User: The target is an HTH deoR-type domain-containing protein from Lactobacillales.

Target sequence: MAESRLFRILYLLLEKGSTTAPELARLFEVSVRTIYRDIERLSMAGIPLYSIPGKTGGIFLMKDFVLELIFFKLRK

Starting nanobody: QVQLQESGGGLVQAGGSLRLSCAASGRTSSISVMGWFRKAPGKEREFVAAILLREGKTYYADSVKGRFAFSRDNAKNTVYLQMNSLKPEDTAVYYCVAVSWSPADVSNDEVYAYWGQGTQVTVSS

Expert: Every structure and binding outcome discussed here is computed, not measured.

User: Numbering each chain sequentially, what does V99I in the binder's CDR3 do?

Expert: It outperforms the starting design in silico and becomes the best design so far. Valine and isoleucine both only graze target E40, so the contacts don't explain the gain.

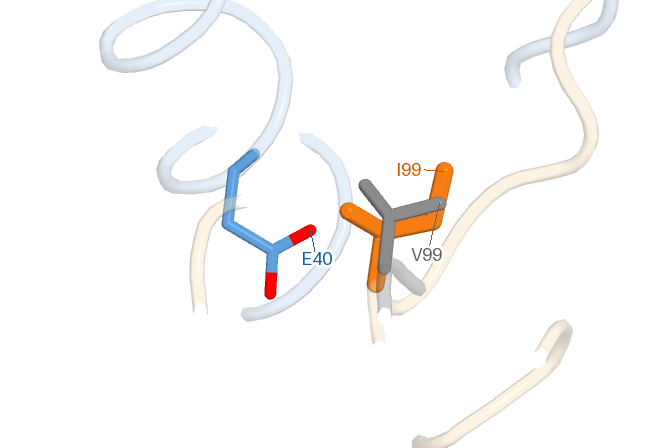
V99I beside target E40, with the old side chain gray, the new one orange and the target blue. These views use one predicted model apiece and draw its polar contacts as dashes; the text goes by what most predictions agree on, which may be fewer bonds.

User: Keeping I99, what about A104Y, further along CDR3?

Expert: The mutant is about as likely to bind, by the model, so A104 stays. Alanine lightly brushes target S51, I52 and P53. Tyrosine rests against P53 and makes a backbone hydrogen bond to S51, with no net benefit.

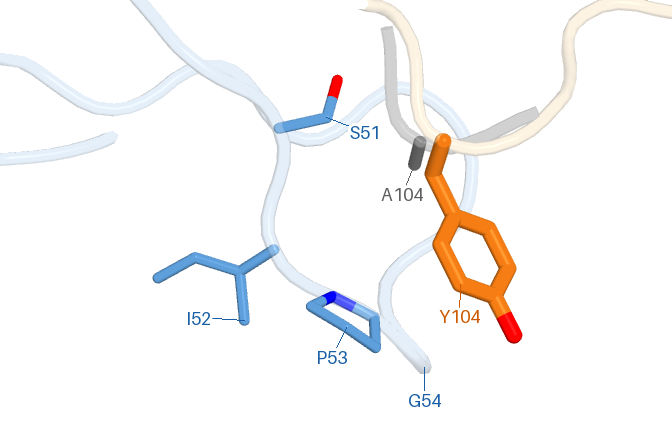
A104Y with target S51, I52, P53 and G54.

User: And W101F in the same loop?

Expert: It underperforms in silico and is dropped. Tryptophan lies against Y36, I39 and S43 on a target helix. The smaller phenylalanine keeps I39 and S43 but trades Y36 for E40. Losing Y36 may be the cost in this version of the loop, despite new contacts from binder A104 and A113.

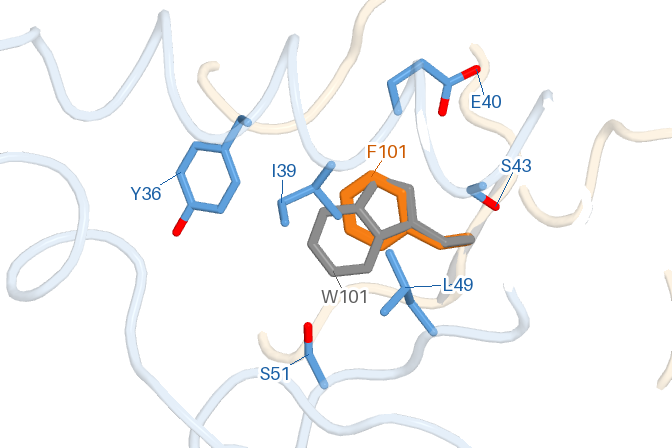
W101F among target Y36, I39, E40 and S43.

User: What happens with S100G in CDR3?

Expert: Binding becomes less likely, by the model, so serine stays. It hydrogen-bonds to target E40 and S43 through both backbone and side chain, and touches M44. Glycine retains only the backbone bond to E40, which suggests that the hydroxyl helps anchor the loop.

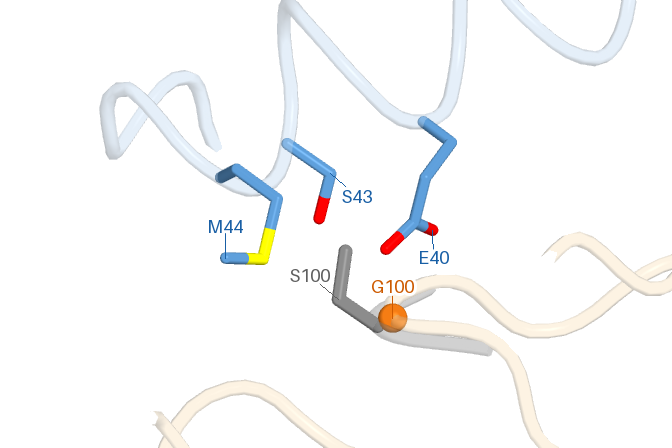
S100G with target E40, S43 and M44.

User: How does W101Y fare?

Expert: This mutant underperforms the best design so far in silico. Like phenylalanine, tyrosine contacts target I39, E40 and S43 but misses Y36. Its hydroxyl adds no hydrogen bond to the target that might compensate.

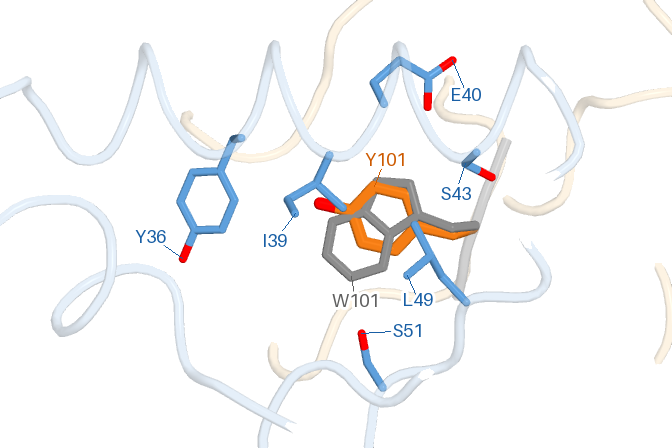
W101Y among target Y36, I39, E40 and S43.

User: What about its neighbor, S102V?

Expert: The mutant is more likely to bind, by the model, and is now the best design so far. In the V99I design, serine only skims target Y50 and S51. Valine restores the starting design's backbone-to-backbone hydrogen bond with S51 and leans on P53, while binder A104 gains a backbone bond with target G54. Valine favors extended backbones, which may help the loop pair with this target strand.

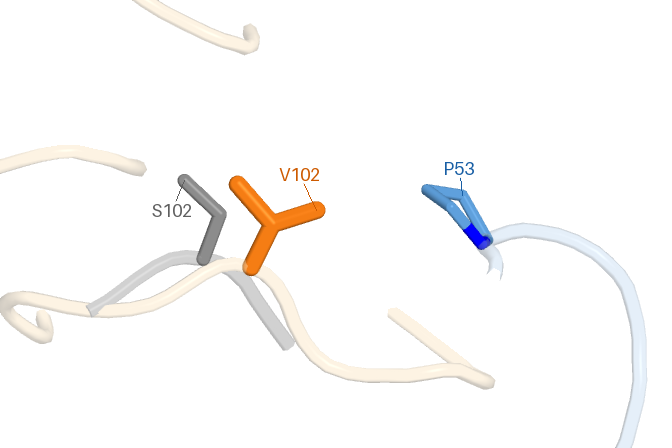
S102V beside target P53.

User: With I99 and V102 in place, what does P103S do in CDR3?

Expert: It performs about the same in silico and isn't kept. Proline hardly meets target S51 and P53, whereas serine hydrogen-bonds to S51. Nearby gains and losses may cancel: binder W101 picks up target Y50, V102 loses target P53, and A104 exchanges target G54 for S51 and P53.

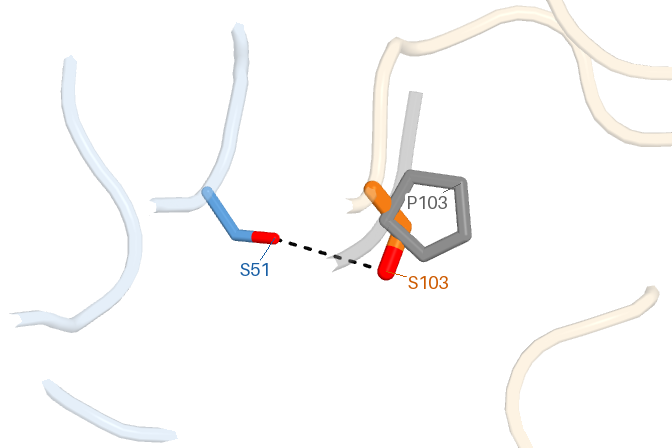
P103S beside target S51.

User: And Y112S, near the end of CDR3?

Expert: By the model, this mutant is far less likely to bind. Y112 makes a backbone hydrogen bond to target R37, and with serine no reliable complex is predicted. Serine could offer the same backbone, so the ring may be needed to support the loop's shape.

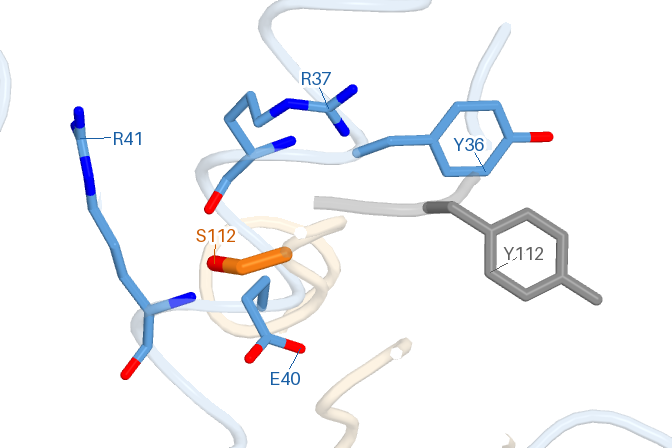
Y112S laid onto the earlier pose, with target Y36, R37, E40 and R41.

User: What about combining S30V in CDR1, Y59V in CDR2 and A104M in CDR3?

Expert: Together they underperform in silico and are discarded. Position 30 still touches target M44, and position 59 loses a faint contact with target P53. Methionine lies against target S51, I52 and P53 in place of alanine's bond to G54, while binder V102 loses its hold on S51 and P53. Disrupted backbone pairing is a plausible cause, but no single substitution can be blamed.

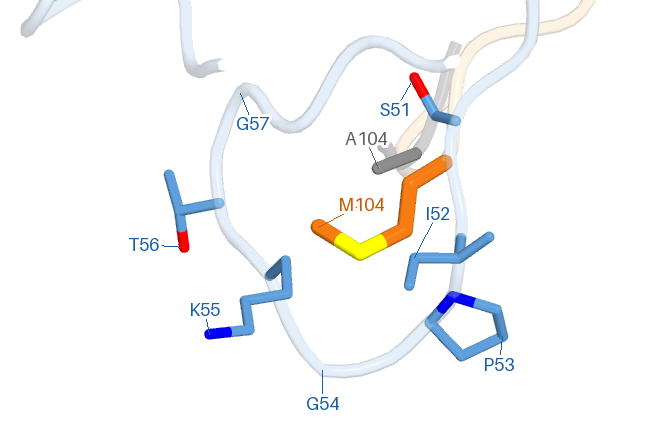
A104M along target residues S51 to G57.

User: How about W101F, P103S and A104Y together?

Expert: This mutant outperforms by a wide margin in silico and becomes the best design so far. F101 gives up target Y36 but nestles against I39, E40, S43 and L49, with a backbone hydrogen bond to S43. S103 replaces proline's light touch with a hydrogen bond to target S51. Y104 pairs its backbone with target S51 instead of G54 and rests on I52. Binder D105 takes over target P53 from V102.

None of these substitutions helps alone, so they probably cooperate to reseat the loop. V102 may matter too, since the single W101F and A104Y mutants lack it.

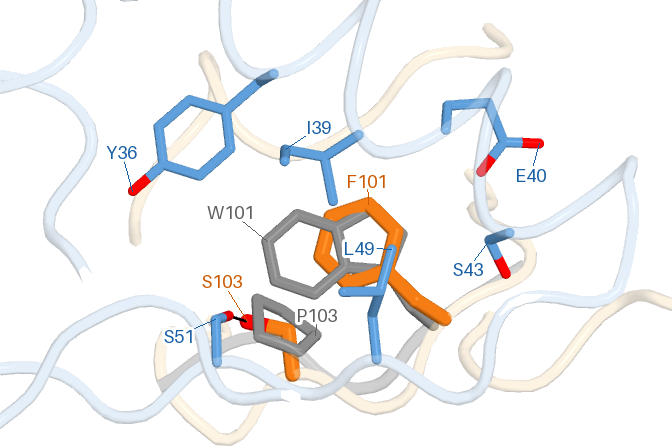
W101F and P103S with target Y36, I39, E40, S43, L49 and S51.

User: Carrying those three forward, what does S103H do?

Expert: It makes binding much less likely, by the model. Histidine loses serine's hydrogen bond to target S51, and binder F101 loses its bond to target S43. The bulkier ring may not fit this arrangement of the loop.

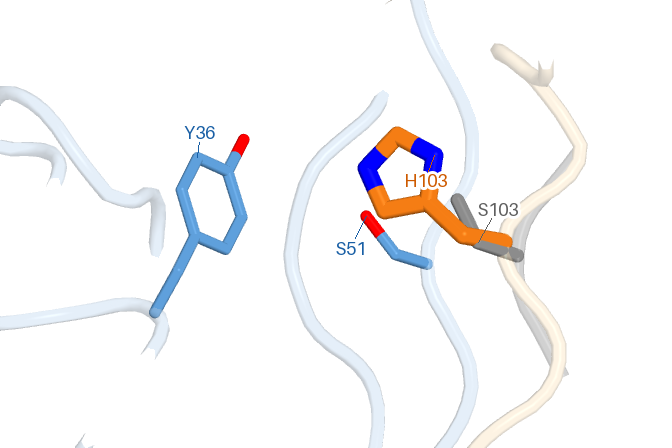
S103H with target Y36 and S51.

User: And S103T, D105I and V111Q, all in CDR3?

Expert: The trio underperforms severely in silico. The original residues engage target S51, P53, Y36 and R37, but the mutant cannot be placed with confidence. The contacts therefore can't show which substitution is responsible.

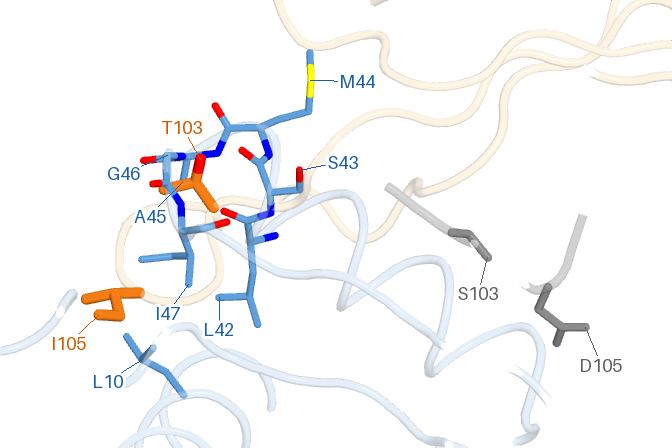
D105I and S103T laid onto the earlier pose, with target L10 and L42 to I47.

User: What does D105Y do alone?

Expert: The mutant is far less likely to bind, by the model. Aspartate sits against target P53, while tyrosine finds no stable contact and the pose shifts. Binder F101 loses its bond to target S43, and binder E110 comes away from target Y36. A large aromatic side chain may be hard to accommodate here.

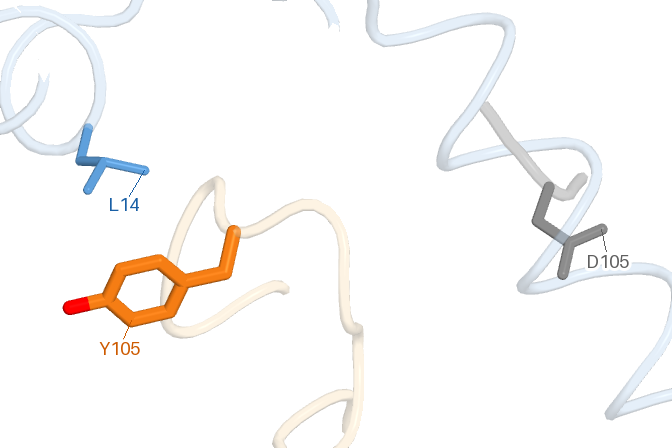
D105Y with target L14, the old binder laid onto the new pose.

User: How do S100M, V111W and Y114L in CDR3 fare?

Expert: They greatly underperform in silico, with no trustworthy pose. In the best design so far, S100 and Y114 hydrogen-bond to target E40, and V111 lies against target Y36. Removing both hydroxyls and enlarging the valine could spoil the fit to the helix, though the effects can't be separated.

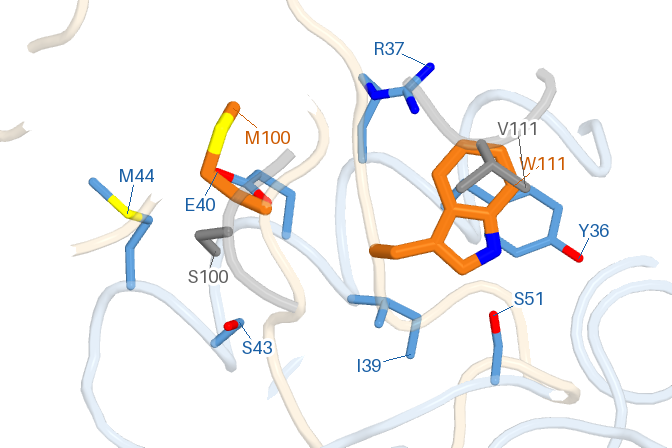
V111W and S100M laid onto the earlier pose, with target Y36, R37, E40, S43 and M44.

User: What about I99R?

Expert: Binding is far less likely, by the model. Isoleucine only grazes target E40, and although arginine could in principle form a salt bridge there, no convincing complex emerges. Position 99 may need a compact hydrophobic residue to support the base of CDR3.

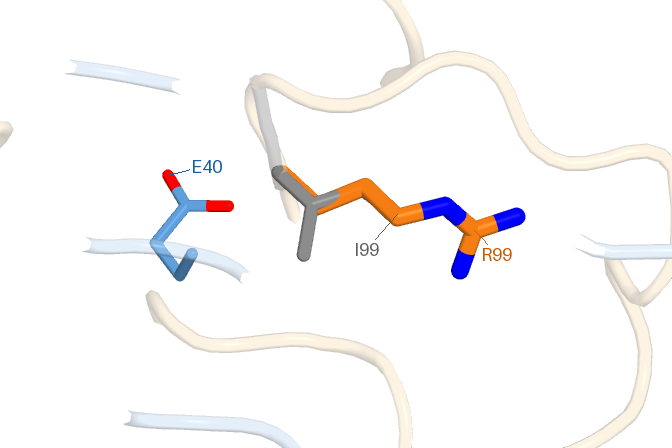
I99R beside target E40.

User: And S100Y?

Expert: It underperforms heavily in silico. Tyrosine touches target E40 and M44 and keeps the backbone bond to E40, but loses serine's other hydrogen bonds. Binder R27 and S30 also stop resting on M44, and F101 gains contacts with target Y36 and E40 while losing its bond to S43. Since glycine also does worse, the site seems to suit a small polar side chain.

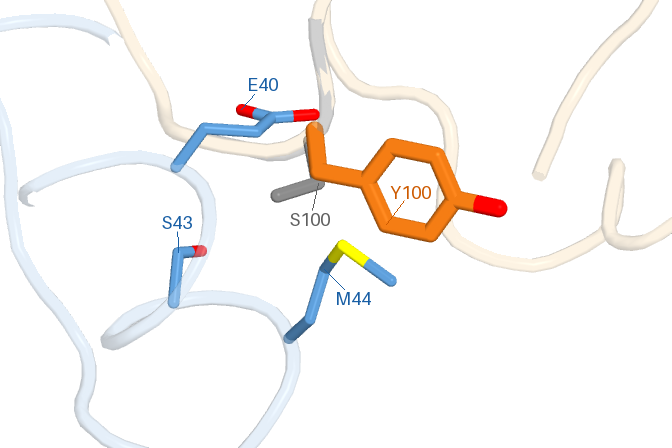
S100Y with target E40, S43 and M44.

User: What happens with S103M, Y104M and E110L in CDR3?

Expert: The model rates this mutant much less likely to bind and gives it no dependable pose. S103 and Y104 normally hold the target strand at S51 and I52, while E110 meets the helix at Y36 and R37. Both patches may suffer, but the individual effects are unknown.

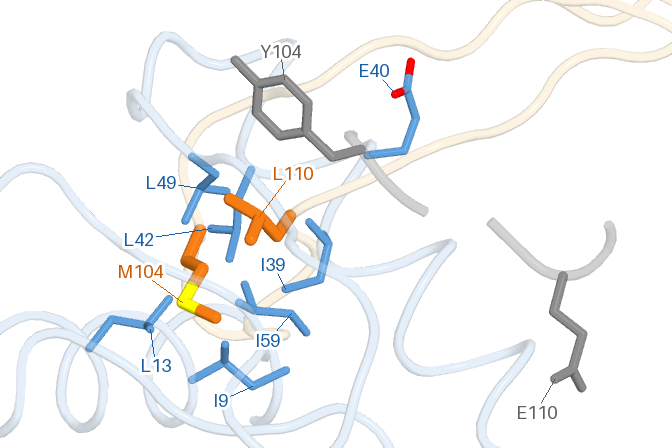
E110L and Y104M laid onto the earlier pose, with target residues including I39, E40, L42 and L49.

User: What does A113D in CDR3 do?

Expert: It falls far behind in silico, and no reliable complex is predicted. Alanine fits against target R37 and E40. Aspartate might attract R37, but crowding or repulsion from E40 could outweigh that.

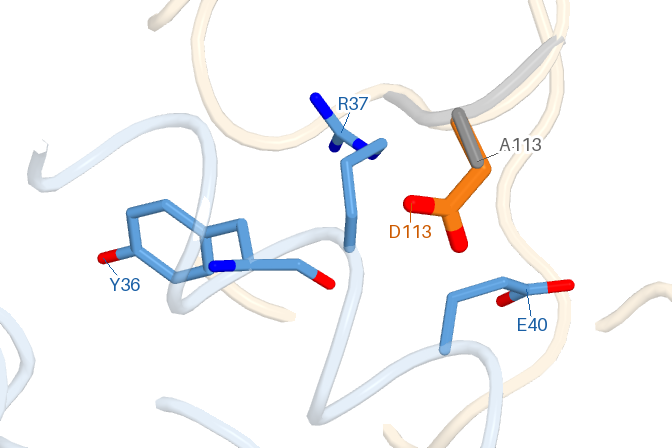
A113D laid onto the earlier pose, with target Y36, R37 and E40.

User: Which design is best overall?

Expert: The one carrying V99I, W101F, S102V, P103S and A104Y. By the model, it is far more likely to bind than the starting nanobody, and its interface is confidently predicted.

Its sequence: QVQLQESGGGLVQAGGSLRLSCAASGRTSSISVMGWFRKAPGKEREFVAAILLREGKTYYADSVKGRFAFSRDNAKNTVYLQMNSLKPEDTAVYYCVAISFVSYDVSNDEVYAYWGQGTQVTVSS

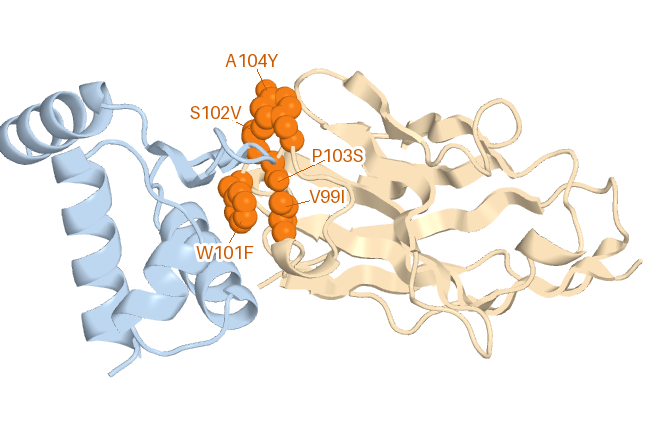
The final complex, with the target pale blue, the binder pale orange and the substituted side chains as orange spheres.

User: What does this target want from a binder?

Expert: The predictions favor a CDR3 that spans the target's helix from Y36 to M44 and its strand from L49 to I52. On the helix, they favor a small hydroxyl side chain at binder position 100 for target E40 and S43, an aromatic ring at 101 against I39, and Y114 bonding to E40. The backbone of binder residues 110 to 112 holds target R37, with tyrosine preferred to serine at 112 and a small, uncharged residue at 113. CDR1's R27 and S30 cover target M44.

Along the strand, they favor backbone pairing with target S51 through binder V102 and Y104, a serine at 103 bonding to S51, and D105 against target P53. F101, S103 and Y104 show their predicted benefit only as a set.

The predictions disfavor glycine at binder position 100, bulky rings at 100, 103 or 105, and charges such as arginine at 99 or aspartate at 113, even with an opposite charge nearby on the target.